# Reading the interface between a minibinder and a ParB-like protein

Our target was a ParB-like partition protein from Spirochaetales, a member of a family known for helping bacteria segregate their DNA. The site was a mostly helical surface, rich in arginine and lysine.

Here is the target sequence: MSKKALGRGIEALIHQADDSLELPEELKGDVSSLPLRKIRTNPDQPRKHFDEEALRELADSIRNQGVIQPIIVDEESEHGLHTIVAGERRFRAARLAGLNEIPVIIRAFSEEDKLEISLVENVQREDLNPIEEAQAYRHLMEAMNLSQDAVAKKVGKKRSTVANSLRLLKLPEDVQDSLVKGELTAGHARAILSVLNPADQRILYGRILQHGLSVRETEDQASALNKGMRATEQKEEKNPANRAPELRSIEQKFLDALGTKVTIRGSLKKGKIEIAYYSMDDLERLFDIISNRDTLF

And here is the starting minibinder, 85 residues long: SKEELLEEFIEAGEKKIELREEFGDEDNEELEEASGDLSFAVWRLMDAIDDEEDEDDKLYLYKEFYQAASGTKEELQEFIDELKQ

Modelled complex:
Amino acid sequence: MSKKALGRGIEALIHQADDSLELPEELKGDVSSLPLRKIRTNPDQPRKHFDEEALRELADSIRNQGVIQPIIVDEESEHGLHTIVAGERRFRAARLAGLNEIPVIIRAFSEEDKLEISLVENVQREDLNPIEEAQAYRHLMEAMNLSQDAVAKKVGKKRSTVANSLRLLKLPEDVQDSLVKGELTAGHARAILSVLNPADQRILYGRILQHGLSVRETEDQASALNKGMRATEQKEEKNPANRAPELRSIEQKFLDALGTKVTIRGSLKKGKIEIAYYSMDDLERLFDIISNRDTLF
Amino acid sequence: SKEELLEEFIEAGEKKIELREEFGDEDNEELEEASGDLSFAVWRLMDAIDDEEDEDDKLYLYKEFYQAASGTKEELQEFIDELKQ
Repeated sequence: MSKKALGRGIEALIHQADDSLELPEELKGDVSSLPLRKIRTNPDQPRKHFDEEALRELADSIRNQGVIQPIIVDEESEHGLHTIVAGERRFRAARLAGLNEIPVIIRAFSEEDKLEISLVENVQREDLNPIEEAQAYRHLMEAMNLSQDAVAKKVGKKRSTVANSLRLLKLPEDVQDSLVKGELTAGHARAILSVLNPADQRILYGRILQHGLSVRETEDQASALNKGMRATEQKEEKNPANRAPELRSIEQKFLDALGTKVTIRGSLKKGKIEIAYYSMDDLERLFDIISNRDTLF
Repeated sequence: SKEELLEEFIEAGEKKIELREEFGDEDNEELEEASGDLSFAVWRLMDAIDDEEDEDDKLYLYKEFYQAASGTKEELQEFIDELKQ
């Protein structure tokens, strides 16, 4: 069997393992049934995190409708068992549902094919943080000697998605740790990477953590930092040092009353009041405070 | 080619503008994906420009493309309009 023909078949099998509703035409005639007791999980694969509630929902569906999409197993071992290559989630749900048999596709896989399927399935886990996802792409590229484009095709992702993910690994370790902890998102990290000067990257990273910047706000500051001294001078010229001290006192009173940052533009006689909000709940809270006549006076 | 890479940048930029009109500046998965596509298009253009070997021109173009990509909707549209001339 040629590598080219088997490679195409493997890609189709991998995509079907993602709970797709349709099986490729060339595989429909190969579906058979196996008792669950003749099927085992892959001992060489790291334990996957399975959301217990989602697994129970799948099991309920299977109990009512059966397993529609077959799982993929290797040929029978010398011990009479078939090792799961793809579809472990469906197997676990079928076992939880109390089925005795499930539909399967039995194929002979080379060790390289099994490694590829295992790596692709691991990349497709829903519980990966951005760094784990990037590391999974890198591992797949190295183990299979693939380009970014080839990896993207194999996992069903855009080239840009894979490339942007891999770039996260170029970030300093403390920034990567923040991504792991969820202190910033992949969007924040993309904006940091767009800053040409490494010292400015550090400044932007610190600002994200200190002020809880949105991705849009981070992009704005990244653009300003790339403009260099002009952006810094622009902030100093807008420094409220020349404002009446009474305005700062009033801003603080607004902060105390509203629980968010307030900036007054103008003078004590005429101006605008800018009130920051960071969520829809924040906006609703502010509306409630302002619309209550007793609290305004 | 450079022309194809410019077309990819323009397409990604126009998609980001469209999503900003629909969703404003709120974070969402579609806008985040479009921003990532635009960032990728800039990187590909800069890789292609590296073969020109004029470092001053490369740095200037790199700043212009990144500033447009992270700029306002209006700034990005203006830059795209200039590229189409």

In the starting model, the binder's second helix lay against target Lys158, Arg159, Ser160, Arg167 and Arg190, while its third helix met target Ser194, Leu196, Glu219 and Lys227. As we go, residues numbered up to 85 are the binder's, and higher numbers are the target's. Every structure and binding effect here came from computation, not experiment. Each candidate was built on, and compared with, the best design so far, which I'll call the baseline.

## 1. Asp37His + Phe40Tyr + Gln67Asn

Let's begin on the second helix, where Asp37 formed a salt bridge with target Lys158 and a hydrogen bond with Ser160. Phe40 rested against target Arg159, Ser160 and Ala163, and on the third helix Gln67 leaned on Lys227. With these edits in place, predicted binding was weaker than for the baseline.

His37 and Asn67 only grazed the target, and Tyr40 kept Ser160 and Ala163 but lost Arg159. Removing an acid beside a lysine was a plausible cost, though the edits weren't separated.

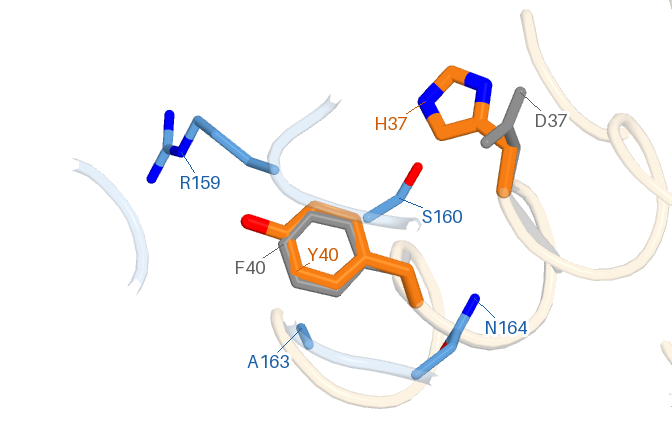
Phe40Tyr and Asp37His near target Arg159, Ser160, Ala163 and Asn164, with the old binder laid onto the new pose, old side chains gray, new ones orange and target residues blue. Dashes in these pictures mark polar contacts in a single prediction; only those that persist from model to model count as bonds in the text.

## 2. Asp25Lys + Leu59Gln + Tyr62Thr

Asp25, in a binder loop, sat against target Arg216. On the third helix, Leu59 brushed target Leu196 and Tyr62 pressed against it. Following these edits, the binder was predicted to bind far more weakly.

No reliable pose emerged, so we can only infer why. A lysine may have repelled Arg216, and the polar replacements may have covered Leu196 poorly.

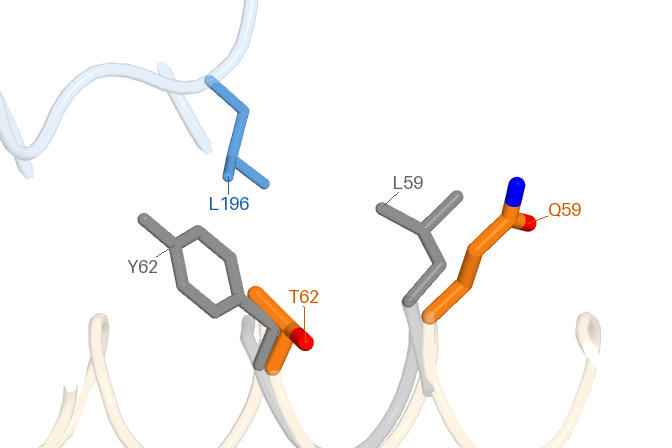
Tyr62Thr and Leu59Gln beside target Leu196, with the variant laid onto the earlier design's pose.

## 3. Glu32Ser + Ser35Asp + Phe40Ser

Back on the second helix, Glu32 made a salt bridge with target Arg190, Ser35 lightly touched Arg190 and Glu219, and Phe40 covered the patch around Ala163. Predicted affinity after these edits was sharply reduced.

The binder couldn't be placed with confidence. Giving up both a charge pair and an aromatic ring could explain that, as could bringing an acid near Glu219.

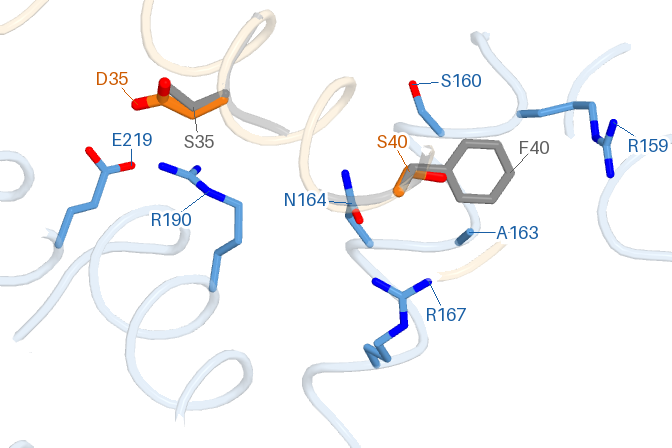
Phe40Ser and Ser35Asp laid onto the earlier design's pose, near target Arg159, Ser160, Ala163, Arg190 and Glu219.

## 4. Phe40Tyr + Trp43Gln + Lys63Arg

Phe40 still occupied its patch, and one turn along, Trp43 lay against target Asn164 and Arg167. Lys63, on the third helix, just reached Leu196 and Asn226. Grafting these edits onto the baseline improved its modelled grip, and this candidate became the new baseline.

Tyr40 kept the old ring's contacts, Gln43 only skimmed Arg167, and Arg63 settled against Leu196. The binder's Ser39 also gained a hydrogen bond to Arg167. Perhaps removing the bulky tryptophan let that arginine reposition, but no single edit can take the credit.

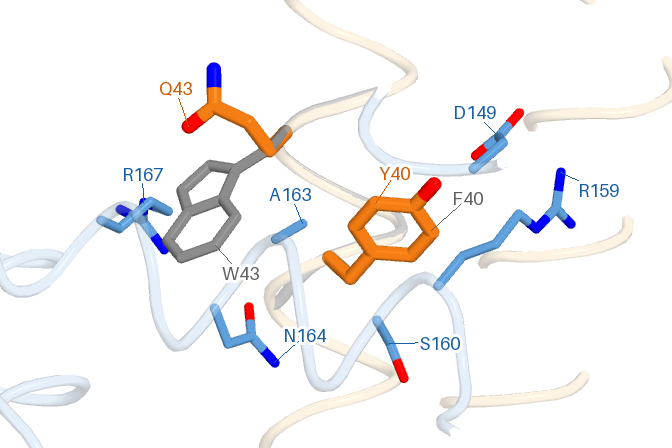
Phe40Tyr and Trp43Gln near target Arg159, Ser160, Ala163, Asn164 and Arg167, with the old binder laid onto the new pose.

## 5. Asp25Glu + Asp37His + Glu75Tyr

Here Asp25 touched target Arg216, Asp37 held Lys158 and Ser160, and Glu75, on the fourth helix, formed a salt bridge with Lys227. Basically, these edits pushed predicted binding a long way downward.

There was no trustworthy pose to inspect. Position 25 kept its charge, but positions 37 and 75 lost theirs, so leaving the target's lysines unpaired was a reasonable suspect.

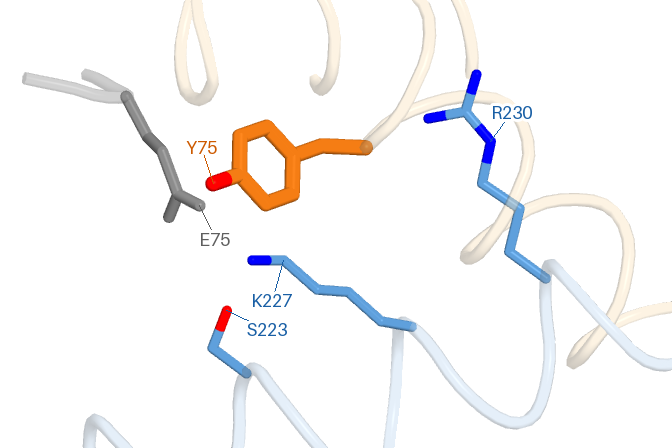
Glu75Tyr near target Ser223, Lys227 and Arg230, with the variant laid onto the earlier design's pose.

## 6. Tyr62Lys

This edit replaced the third-helix tyrosine that rested on target Leu196. The computed effect was a tighter hold, and Lys62 joined the baseline.

The lysine still lay against Leu196, as its long hydrocarbon stem allowed, so an aromatic ring apparently wasn't required. Elsewhere, binder Ser70 gained a hydrogen bond to Ser194, while binder Arg20 lost its salt bridge with Glu219. We can credit this edit, although that exchange of contacts doesn't clearly explain the gain.

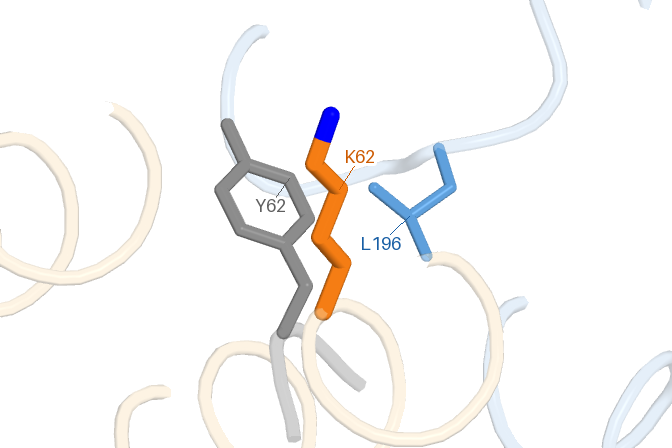
Tyr62Lys beside target Leu196.

## 7. Tyr60Asn

Tyr60, also on the third helix, had no lasting contact with the target. With Tyr60Asn in place, predicted binding was about the same, and the baseline stayed as it was.

Asn60 found no regular partner either, which probably explains why losing a large ring mattered so little.

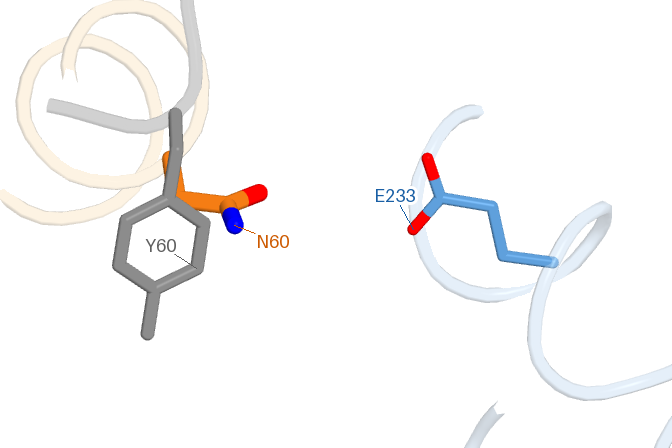
Tyr60Asn, shown with target Glu233.

## 8. Ser35Gln + Asp37Leu + Glu64Tyr

Ser35 grazed target Arg190 and Glu219, Asp37 engaged Lys158 and Ser160, and Glu64, on the third helix, formed a salt bridge with Arg230. Following these edits, the binder was expected to bind much more weakly.

The pose was too uncertain to read. Leucine is close to aspartate in size, but its side chain offers neither charge nor hydrogen bonding. That may have hurt, along with removing the acid at position 64.

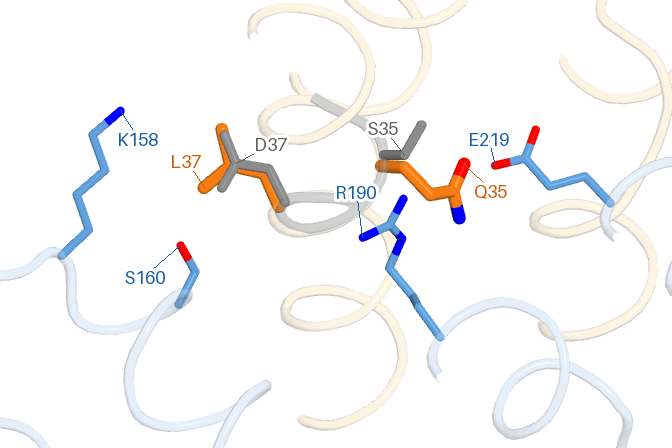
Asp37Leu and Ser35Gln with target Lys158, Ser160, Arg190 and Glu219.

## 9. Arg63Trp

By now, Arg63 lay along target Leu196, Met229 and Arg230 and made a salt bridge with Glu233. Computed affinity after Arg63Trp was reduced.

The tryptophan contacted Leu196, Asn226 and Arg230 and hydrogen-bonded to the backbone of Asn226, while binder Gln67 gained a hydrogen bond to Ser223. But the Glu233 bridge disappeared, as did the bond from Ser70 to Ser194. Those losses seem to have outweighed the new contacts.

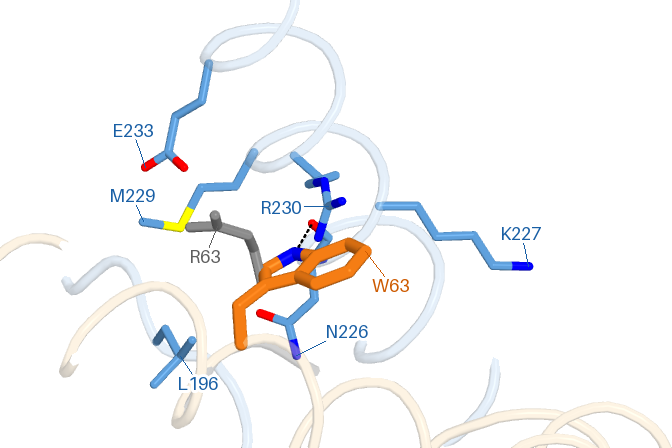
Arg63Trp among target Leu196, Asn226, Met229, Arg230 and Glu233.

## 10. Asp37Thr + Lys62Leu + Glu64Gln

Asp37 was paired with target Lys158 and Ser160, Lys62 rested on Leu196, and Glu64 bridged to Arg230. Grafting these edits onto the baseline loosened its predicted grip.

Leu62 stayed on Leu196, but Thr37 and Gln64 made only glancing contacts. Binder Gln43 now leaned on Arg167, and Tyr66 hydrogen-bonded to it, which probably couldn't repay the missing salt bridges. Notice that histidine, leucine and threonine at position 37 had all accompanied predicted losses, though always alongside other edits.

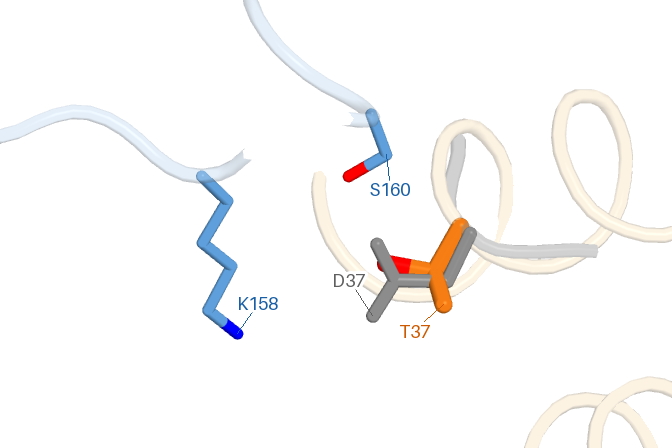
Asp37Thr beside target Lys158 and Ser160.

## 11. Ser39Phe + Gln43Asp + Thr72Ser

On the second helix, Ser39 hydrogen-bonded to target Arg167 and touched Arg190, while Gln43 only brushed Arg167. Thr72, in a loop, just reached Arg216. These edits pushed predicted binding upward, and all three entered the baseline.

Phe39 lay against Arg190 and Ser194, Asp43 formed a salt bridge with Arg167, and Ser72 had no persistent contact. Binder Ser70 switched its hydrogen bond from Ser194 to the backbone of Ser223. One reading is a division of labour: the acid took over Arg167 while the ring covered more surface. Neither edit was tested alone.

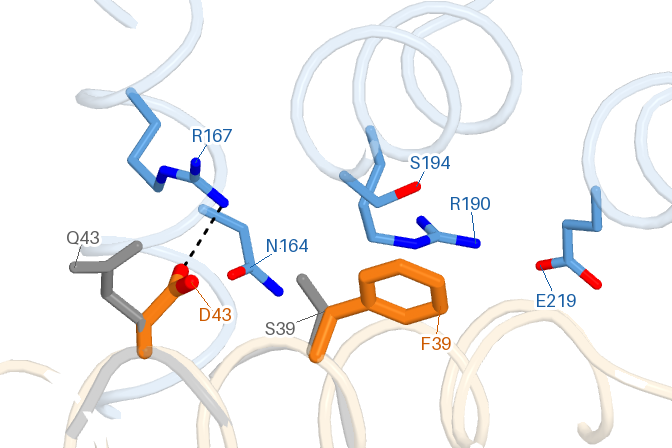
Ser39Phe and Gln43Asp with target Asn164, Arg167, Arg190, Ser194 and Glu219.

## 12. Phe23Tyr

The edit here added a hydroxyl to Phe23, a first-helix residue without a consistent target partner. The modelled hold was neither tighter nor looser, so the baseline kept its phenylalanine.

Tyr23 likewise stayed out of the interface, presumably leaving its hydroxyl nothing on the target to bond with.

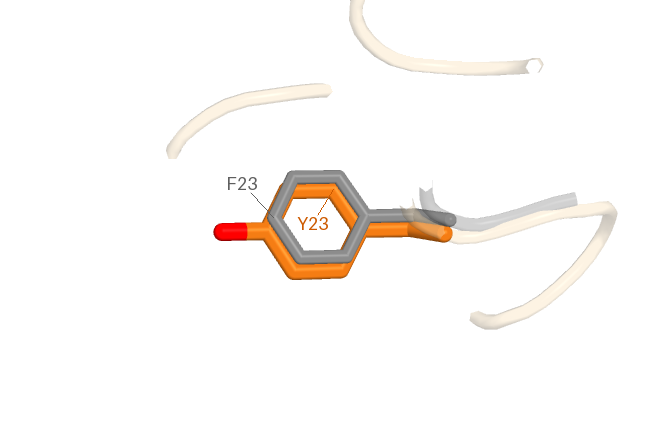
Phe23Tyr, with no target residue close enough to be drawn.

## 13. Asp27Asn + Phe39Glu + Ser70Tyr

Asp27, in a loop, made no sustained contact. Phe39 covered target Arg190 and Ser194, and Ser70, on the third helix, nestled against Glu219 and Ser223, bonding to the latter's backbone. With these edits in place, predicted binding was far weaker than for the baseline.

Asn27 remained unengaged. Glu39 gained a salt bridge with Arg190 but sat near the like-charged Glu219, and Tyr70 met Ala191, Ser194 and Glu219 while giving up Ser223. Binder Lys16 lost its bridge to Glu219, and Glu32 its hydrogen bond to the backbone of Gly187. Binder Arg63 left Asn226 and came near the positive Arg230. Repulsion and added bulk may have shifted the wider interface.

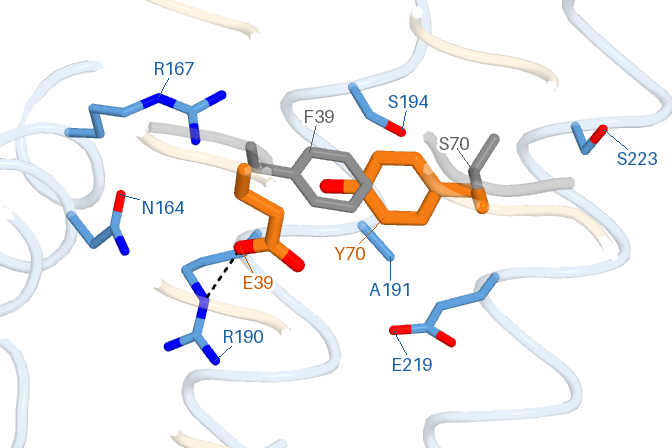
Ser70Tyr and Phe39Glu among target Arg190, Ala191, Ser194, Glu219 and Ser223.

## 14. Arg20Gln + Phe39Glu + Glu64Ile

Arg20, on the first helix, touched target Arg216 despite their shared charge. Phe39 lay on Arg190 and Ser194, and Glu64 no longer had a stable partner. Predicted affinity after these edits was greatly reduced.

Gln20 only skimmed Arg216, and Ile64 stayed unengaged. Glu39 bridged to Arg167 and Arg190, yet Asp43 no longer fitted closely against Arg167, and Glu32 and Ser70 lost their hydrogen bonds to the target backbone. Both candidates carrying Phe39Glu fell steeply, suggesting that the ring's fit mattered more than added salt bridges, although each carried other edits.

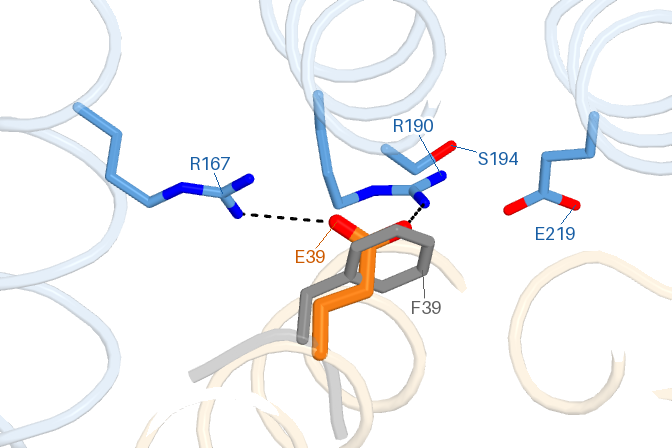
Phe39Glu with target Arg167, Arg190, Ser194 and Glu219.

## What this target wants from a binder

The best design was candidate 11, predicted to bind far better than the start. Relative to that start, it carried Ser39Phe + Phe40Tyr + Trp43Asp + Tyr62Lys + Lys63Arg + Thr72Ser.

Here is its sequence: SKEELLEEFIEAGEKKIELREEFGDEDNEELEEASGDLFYAVDRLMDAIDDEEDEDDKLYLKREFYQAASGSKEELQEFIDELKQ

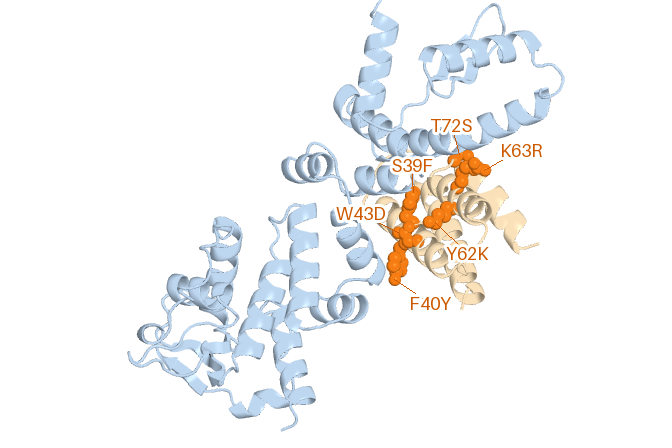
The whole final complex, with the target pale blue, the binder pale orange and side chains that differ from the start as orange spheres.

So what did the predictions favor? On the binder's second helix, they favored acids at positions 32, 37 and 43, facing target Arg190, Lys158 and Arg167 respectively, with aromatic rings at 39 and 40 covering the surface between. On the third helix, they favored long, basic side chains at 62 and 63 against Leu196, the clearest lessons from single edits. The best design also kept Tyr66 on Ser194 and Leu196, Gln67 on Lys227 and a small serine at 70 beside Ser223, with outlying salt bridges from Lys16 to Glu219 and Glu75 to Lys227.

The predictions argued against tryptophan at 63 and, more tentatively because the edits came in groups, against removing paired acids, shrinking position 40 or enlarging position 70. They also discouraged trading the ring at 39 for an acid: even on this positively charged site, extra salt bridges didn't guarantee better predicted binding.